# Editing a nanobody against VacJ

Our target was VacJ from Desulfobacterales, possibly a single domain of it: MKEITNRSAIIVSPKHPFVEWANLYNESSNEDINQRLEENHIYLIDWAYDEEIDHVISQYYSKIFEYELSSWNSIKKEWPQNMSYELFREWFECRVSNDLFDLETEAIESEKL

The starting binder was this nanobody: QVQLQESGGGLVQAGGSLRLSCAASGSVSIFAFRGWYRQAPGKQREFVAISFQETKYYAGSVKGRFTISRDNAKNTVYLQMNSLEPEDTAVYYCNVLQGNDYYWGQGTQVTVSA

Here is the predicted structure of the unmutated complex.
């Protein structure tokens, strides 16, 4: 087992406002609300102390917000107006974990998006 | 922490119009979803209209006849209902979604006679 020492994870969970917005604009949005509320995404950042975490999230929130919105609706004119950090925190719950462990032996692979 | 009070329901003949109001007490965010739902006897509650910022959405059965609007100064949302049909007979509920919380009014009866 290996510990990943130079990263923290932001776990981003949808709240009801994001799910309601996504359901209005997505033609395949016949999914039940509870299933959408369980869809989490993990974003890796440089390792951060607990007291720095709110500041770090505030630096990345717009990129995260845009990614989350674009995965459901790429038409930017249909996105919320005034995409502020306050709105982001109303639409998503963020948790941070500084303890990441890799149970596998092969290196993590990545693909540019 | 948000309380909602609907008004403006009543009896109207088919083809007529009504305007429903939903006054909110308490703090309602500018990011809140504000909407109208209805429930006819023996049926499930169904979506009618919703407003989010400058965007408005309508159920297909009411599109072109109903208009949602808001007056932020009065903390009130409206539903203008035109060309009413007997099938529009229901209890109409307003709601607010802000943060992760849903708030509902008590409902106002709309009855459309043939």
């Amino acid at each position: 087992m290996k510990e990943i020492t130079n990263r923290s994870a932001i776990i981003v969970s949808p709240k009801h406002p994001f799910v309601e917005w996504a359901n209005l604009y997505n033609e395949s949005s016949n999914e039940d609300i509870n299933q959408r509320l369980e869809e989490n995404h993990i974003y890796l950042i440089d390792w951060a102390y607990d007291e720095e975490i709110d500041h770090v999230i505030s630096q990345y929130y717009s990129k995260i917000f845009e990614y989350e919105l674009s995965s459901w609706n790429s038409i930017k004119k249909e996105w919320p107006q005034n995409m502020s950090y306050e709105l982001f925190r109303e639409w998503f719950e963020c948790r941070v974990s500084n303890d990441l462990f890799d149970l596998e032996t092969e290196a993590i692979e990545s693909e540019k998006l | 922490q948000v309380q909602l009070q609907e008004s403006g329901g009543g009896l109207v003949q088919a083809g007529g119009s009504l305007r429903l109001s939903c006054a909110a007490s308490g703090s309602v965010s500018i990011f809140a979803f504000r909407g109208w739902y209805r429930q006819a006897p023996g049926k499930q509650r169904e979506f009618v209209a919703i407003s989010f910022q400058e965007t408005k959405y309508y159920a297909g059965s009411v599109k072109g006849r109903f208009t949602i609007s808001r007056d932020n100064a009065k903390n009130t949302v409206y539903l203008q209902m035109n060309s009413l049909e007997p099938e529009d007979t229901a209890v109409y509920y307003c709601n607010v979604l802000q943060g992760n919380d849903y708030y509902w009014g008590q409902g106002t009866q709309v009855t459309v006679s043939a």

Let's begin with the site, numbering each chain sequentially rather than by an antibody scheme. The nanobody's CDR3 lay against the target's Lys15, His16, Pro17 and Glu20. CDR1 reached helical residues, including Pro17, Trp21, Leu87 and Trp91, while CDR2 spanned from Leu24 and Tyr25 to the target loop carrying Pro80 and Gln81.

Nobody measured binding here; every structure and outcome came from a prediction model. Each round made one edit to the best design so far, which I'll call the parent.

## Round 1: phenylalanine 33 to tyrosine

In CDR1, Phe33 rested against the target's Pro17, Glu20, Trp21 and Trp91. What tyrosine did to predicted binding was leave it about as it was. Tyr33 hydrogen-bonded to the Pro17 backbone and lost Trp21, while the binder's Asn100 gained a backbone hydrogen bond to target His16. Gains and losses may have cancelled, and the parent stayed.

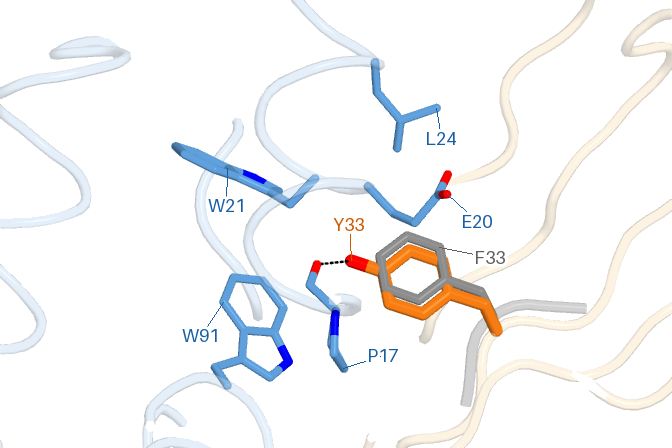
Phenylalanine 33 to tyrosine, with the old side chain gray, the new one orange, and target Pro17, Glu20, Trp21 and Trp91 blue. Dashes in these pictures mark polar contacts in a single prediction; some don't hold up in repeat predictions, and the text doesn't count them.

## Round 2: serine 29 to arginine

Ser29, also in CDR1, only grazed the target's Glu90. The arginine variant was predicted to bind less avidly than the parent and was dropped. You might have expected a salt bridge, but no reliable pose emerged, so the contacts could not explain the loss.

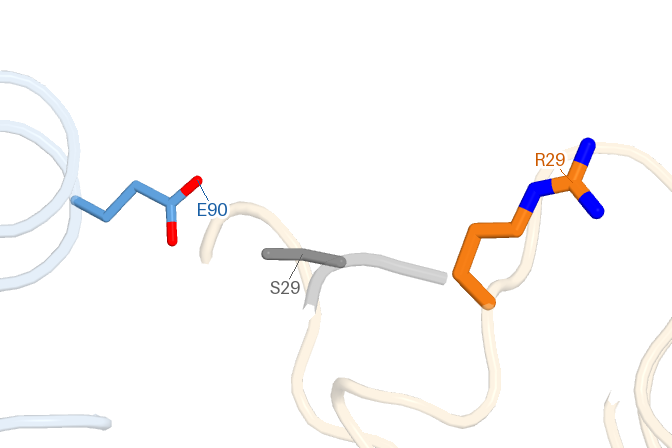
Serine 29 to arginine, overlaid on the parent's pose beside target Glu90.

## Round 3: glutamine 53 to asparagine

Gln53 in CDR2 lay against target Pro80 and Gln81 and hydrogen-bonded to the Gln81 backbone. For asparagine, the computed call was weakened binding relative to the parent, so glutamine stayed. The variant could not be placed with confidence. Its amide, on a side chain one carbon shorter, may have fallen short of the target loop.

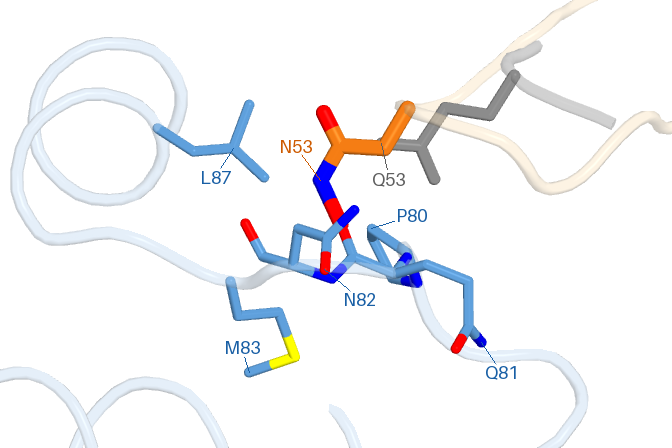
Glutamine 53 to asparagine, with target Pro80, Gln81 and Asn82.

## Round 4: phenylalanine 31 to glutamine

Back in CDR1, Phe31 leaned on the target's Leu87. With glutamine there, modelled binding appeared diminished, and the edit was discarded. The complex had no dependable geometry. Perhaps this long, flexible side chain gave up a hydrophobic contact without settling on a polar partner.

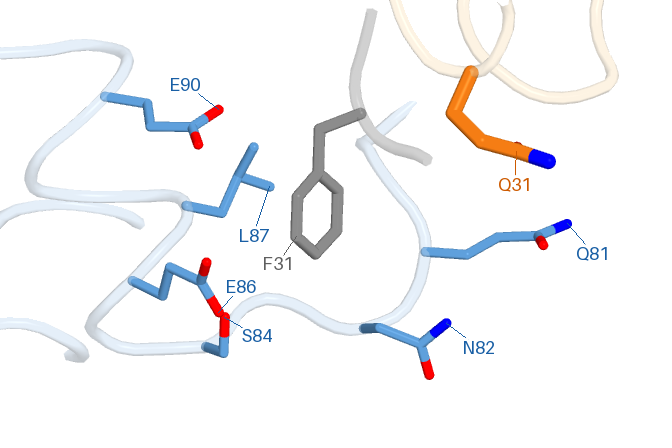
Phenylalanine 31 to glutamine, overlaid on the parent's pose near target Glu86, Leu87 and Glu90.

## Round 5: isoleucine 50 to glutamate

Ile50 in CDR2 made only glancing contact with target Leu24. The computation for glutamate gave weaker binding, and the parent stood. The pose was uncertain, but a charge beside a leucine would plausibly lose water and get little in return.

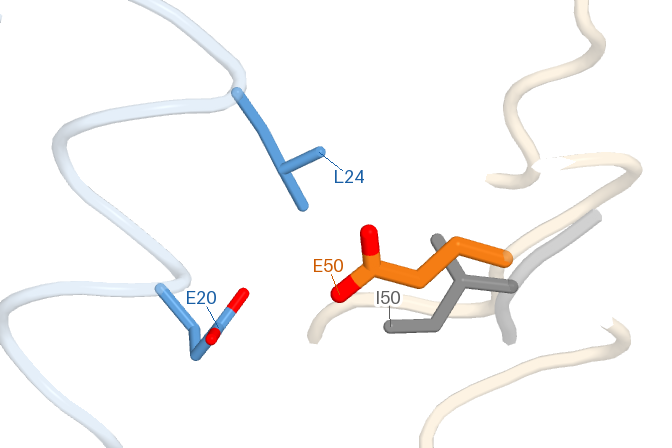
Isoleucine 50 to glutamate, overlaid on the parent's pose with target Glu20 and Leu24.

## Round 6: phenylalanine 52 to isoleucine

Phe52 in CDR2 sat against the target's Pro80 and Trp91. In summary, isoleucine was a predicted improvement, and this variant became the parent.

Ile52 kept both partners, while its neighbours shifted. The binder's Phe31 reached target Glu90, and its Thr55 and Tyr57 formed hydrogen bonds to the target's Gln81 backbone and Trp21, respectively. In exchange, binder Phe33 lost Trp21, and binder Gln53 lost its bond to Gln81. A smaller hydrophobic side chain may have let the surrounding loops seat better.

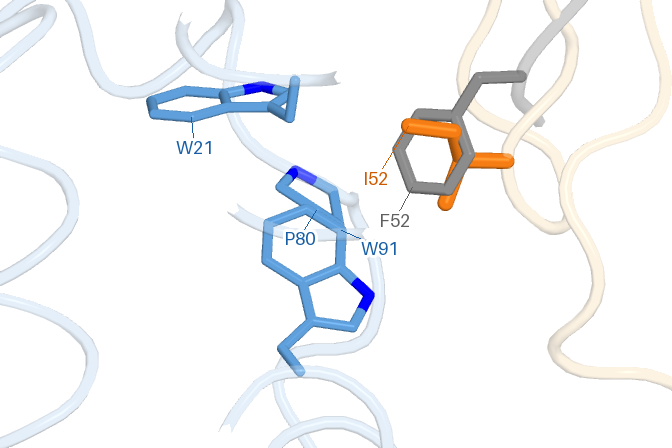
Phenylalanine 52 to isoleucine, with target Trp21, Pro80 and Trp91.

## Round 7: tyrosine 102 to leucine

In CDR3, Tyr102 touched target His16 and Glu20 and hydrogen-bonded to the glutamate. What leucine did to predicted binding was weaken it greatly, so tyrosine remained. No trustworthy pose came back. Leucine offered neither an aromatic face for the histidine nor a hydroxyl for the carboxylate, and either loss could have mattered.

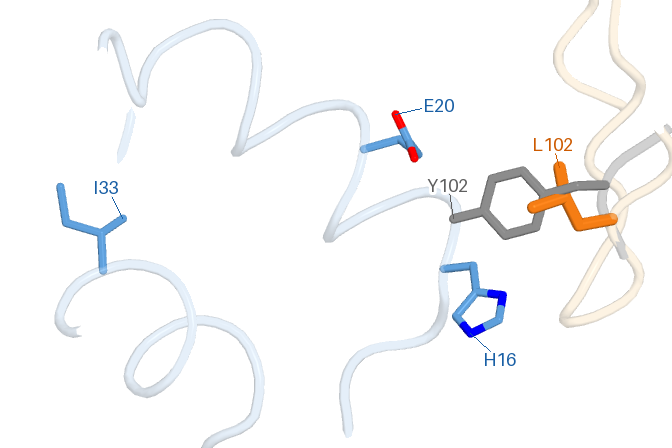
Tyrosine 102 to leucine, with target His16, Glu20 and Ile33.

## Round 8: tyrosine 57 to asparagine

Tyr57 in CDR2 nestled against target Trp21, Leu24 and Glu78, with hydrogen bonds to Trp21 and the Glu78 backbone. The asparagine variant was expected to bind far less avidly than the parent and was set aside. Its placement was unresolved. Asparagine was probably too short to bridge the helices as tyrosine had.

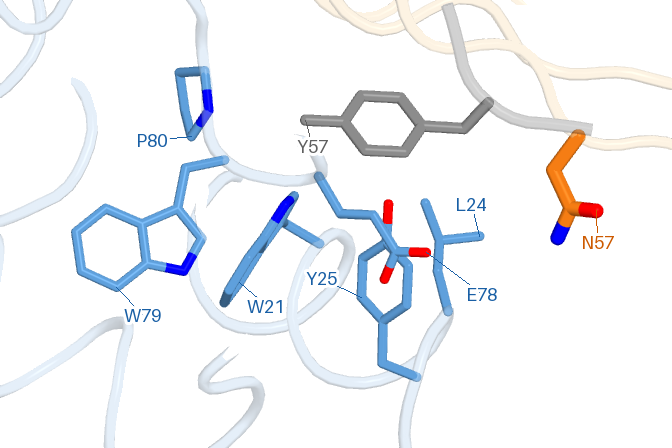
Tyrosine 57 to asparagine, with target Trp21, Leu24, Tyr25 and Glu78.

## Round 9: leucine 97 to asparagine

Leu97 in CDR3 covered the target's His16, Pro17 and Glu20. For asparagine, the computed call was severely weakened binding, and leucine was kept. The model could not settle on a complex. Since the two side chains are similar in size, I suspect the cost came from putting a polar amide against the proline's nonpolar ring.

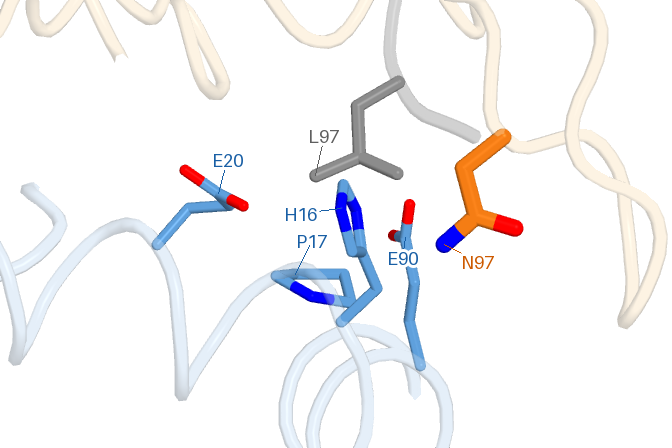
Leucine 97 to asparagine, with target His16, Pro17, Glu20 and Glu90.

## Round 10: tyrosine 102 to glutamine

The binder's Tyr102 still lay against target His16 and held its hydrogen bond to Glu20. With glutamine in its place, modelled binding appeared sharply diminished, and the parent was retained. Again there was no credible pose. Glutamine can donate a hydrogen bond, so, taken with leucine, this suggested that neither polarity nor hydrophobicity alone could replace a rigid ring tipped with a hydroxyl.

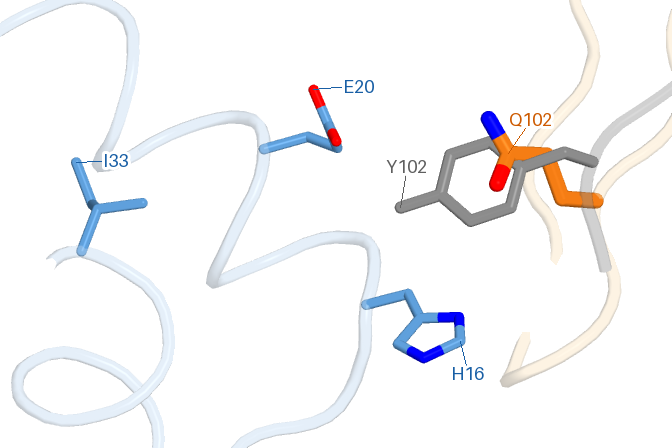
Tyrosine 102 to glutamine, with target His16, Glu20 and Ile33.

## Round 11: asparagine 100 to phenylalanine

Asn100 in CDR3 contacted target Lys15 and His16, with hydrogen bonds involving both its own backbone and that of His16. The computation for phenylalanine gave much weaker binding, and the edit went no further. The arrangement was too uncertain to read, but a bulky ring may have prevented that close approach to the target backbone.

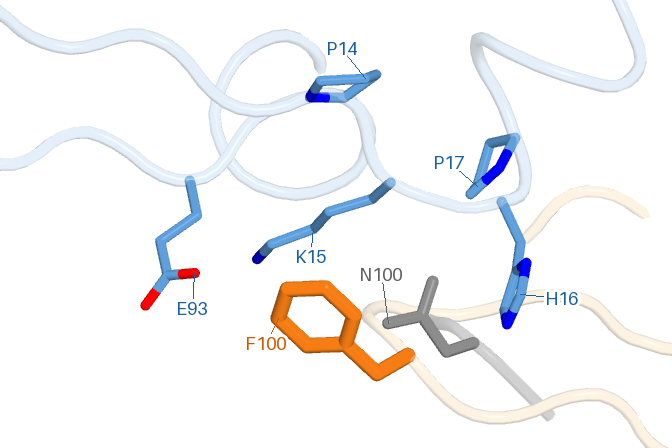
Asparagine 100 to phenylalanine, with target Lys15, His16 and Pro17.

## Round 12: glycine 99 to asparagine

Next door in CDR3, Gly99 just brushed the target's His16, Pro17 and Glu90. The verdict on asparagine was a predicted improvement, and it joined Ile52 in the new parent. Asn99 merely skimmed Glu90, so direct contacts did not explain the gain. Replacing a flexible glycine might have steadied the loop.

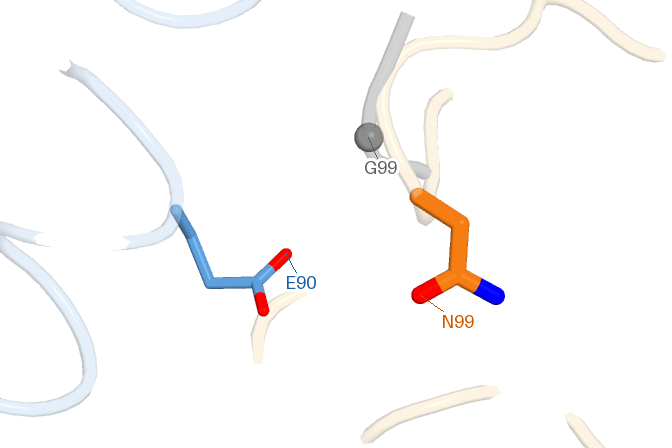
Glycine 99 to asparagine, with target Glu90.

## Round 13: phenylalanine 33 to tryptophan

The binder's Phe33 now rested on target Pro17, Glu20 and Trp91. What tryptophan did to predicted binding was leave it essentially unchanged, so phenylalanine stayed.

The larger ring traded Trp91 for Trp21. Among other shifts, binder Ile52 moved from target Pro80 to Leu87, and binder Asn99 gained a backbone hydrogen bond to Glu90, while binder Gln53 lost its bond to the Asn82 backbone. As with tyrosine, the site seemed to accommodate a different aromatic ring without net benefit.

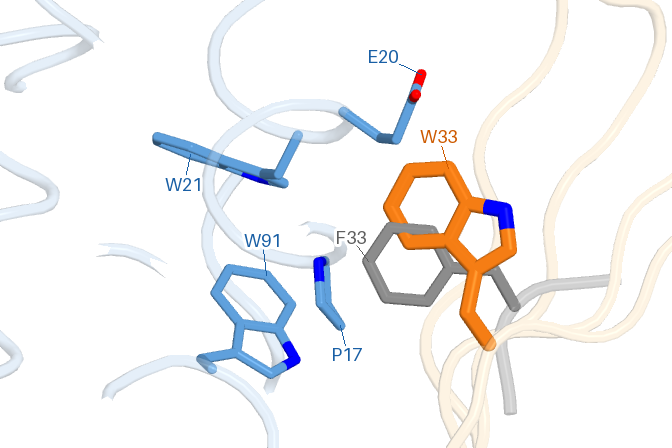
Phenylalanine 33 to tryptophan, with target Pro17, Glu20, Trp21 and Trp91.

## Round 14: phenylalanine 31 to asparagine

By now, Phe31 in CDR1 lay across the target's Glu86, Leu87 and Glu90. The asparagine variant was predicted to bind more avidly than the parent and replaced it.

Asn31 let go of Glu86, kept Leu87 and Glu90, and added a hydrogen bond to Glu90. A small donor probably suited this acidic stretch of helix. Remember, though, that glutamine had fared worse here. Its extra length may have misplaced the amide, but it was also tested before Ile52 and Asn99 arrived, so we could not separate length from context.

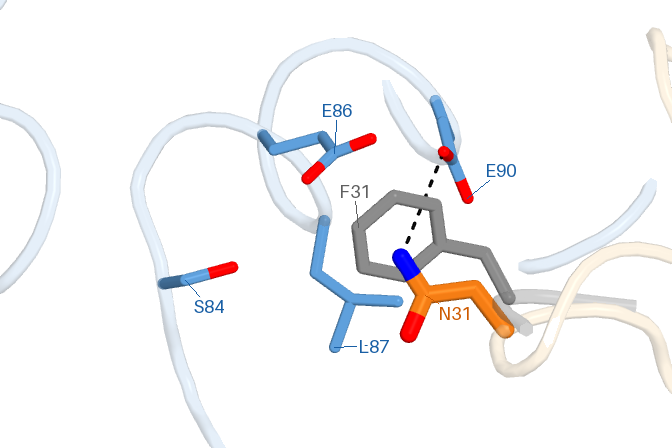
Phenylalanine 31 to asparagine, with target Ser84, Glu86, Leu87 and Glu90.

## Round 15: tyrosine 57 to valine

The binder's Tyr57 still spanned target Trp21, Leu24 and Glu78, hydrogen-bonding to Trp21 and the Glu78 backbone. With valine present, modelled binding appeared diminished, and tyrosine was retained.

Val57 reached only Leu24, and binder Ile52 also lost Trp21. New contacts arose, including a hydrogen bond from binder Tyr37 to target Glu20, but apparently they could not make up for tyrosine's reach and hydroxyl.

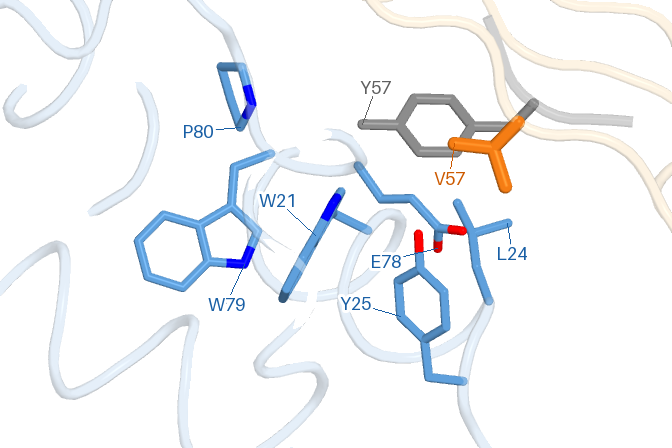
Tyrosine 57 to valine, with target Trp21, Leu24, Tyr25 and Glu78.

## Round 16: asparagine 100 to histidine

In this parent, Asn100 of CDR3 touched target Lys15 and His16 and hydrogen-bonded to both the backbone and the side chain of His16. The computation for histidine gave far weaker binding, so asparagine stayed. His100 kept only the Lys15 contact. Together with phenylalanine, this suggested that a ring, even a polar one, could not reproduce the compact amide's hydrogen-bonding geometry.

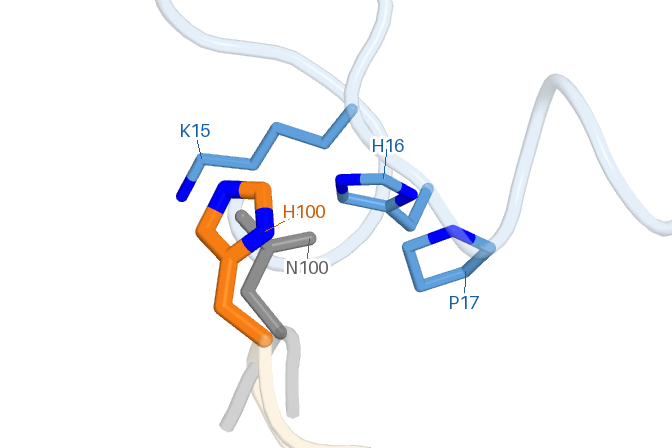
Asparagine 100 to histidine, with target Lys15, His16 and Pro17.

## The edits carried forward

The best design overall was this one: QVQLQESGGGLVQAGGSLRLSCAASGSVSINAFRGWYRQAPGKQREFVAISIQETKYYAGSVKGRFTISRDNAKNTVYLQMNSLEPEDTAVYYCNVLQNNDYYWGQGTQVTVSA

It combined phenylalanine 52 to isoleucine, glycine 99 to asparagine and phenylalanine 31 to asparagine. Its predicted binding was far better than the starting nanobody's, and its interface was modelled with confidence.

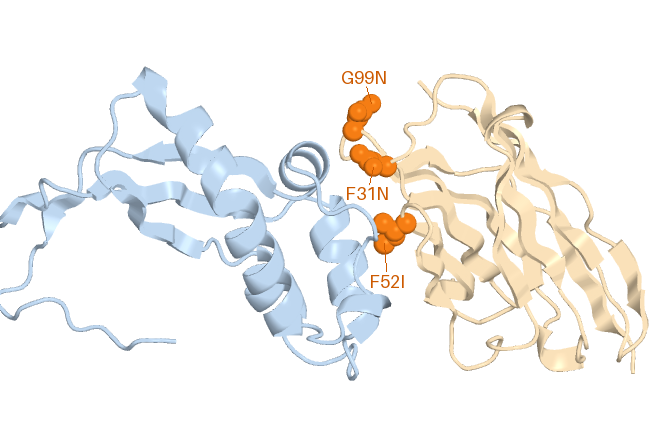
The whole final complex, with the target pale blue, the binder pale orange, and side chains that differ from the start as orange spheres.

So what did this target want from a binder? Around its His16, Pro17 and Glu20, the predictions favored a CDR3 with nonpolar leucine at 97, compact asparagine at 100 and tyrosine at 102. Every replacement tried at those positions was very costly. In CDR2, they favored Tyr57 bridging target Trp21 and Glu78, isoleucine over phenylalanine at 52, and glutamine's reach at 53 toward the target loop's backbone.

In CDR1, the predictions accepted phenylalanine, tyrosine or tryptophan at 33 and favored asparagine at 31, facing target Glu90. They also preferred asparagine to glycine at binder position 99, for reasons the contacts left open.

They argued against shortening binder residues 53, 57 or 102, making 97 polar, putting a ring at 100, or introducing arginine at 29 or glutamate at 50. Glutamine at 31 was disfavored too, at least in the starting design. On the whole, the predictions favored preserving the hydrogen-bonding anchors and adjusting size and polarity beside them.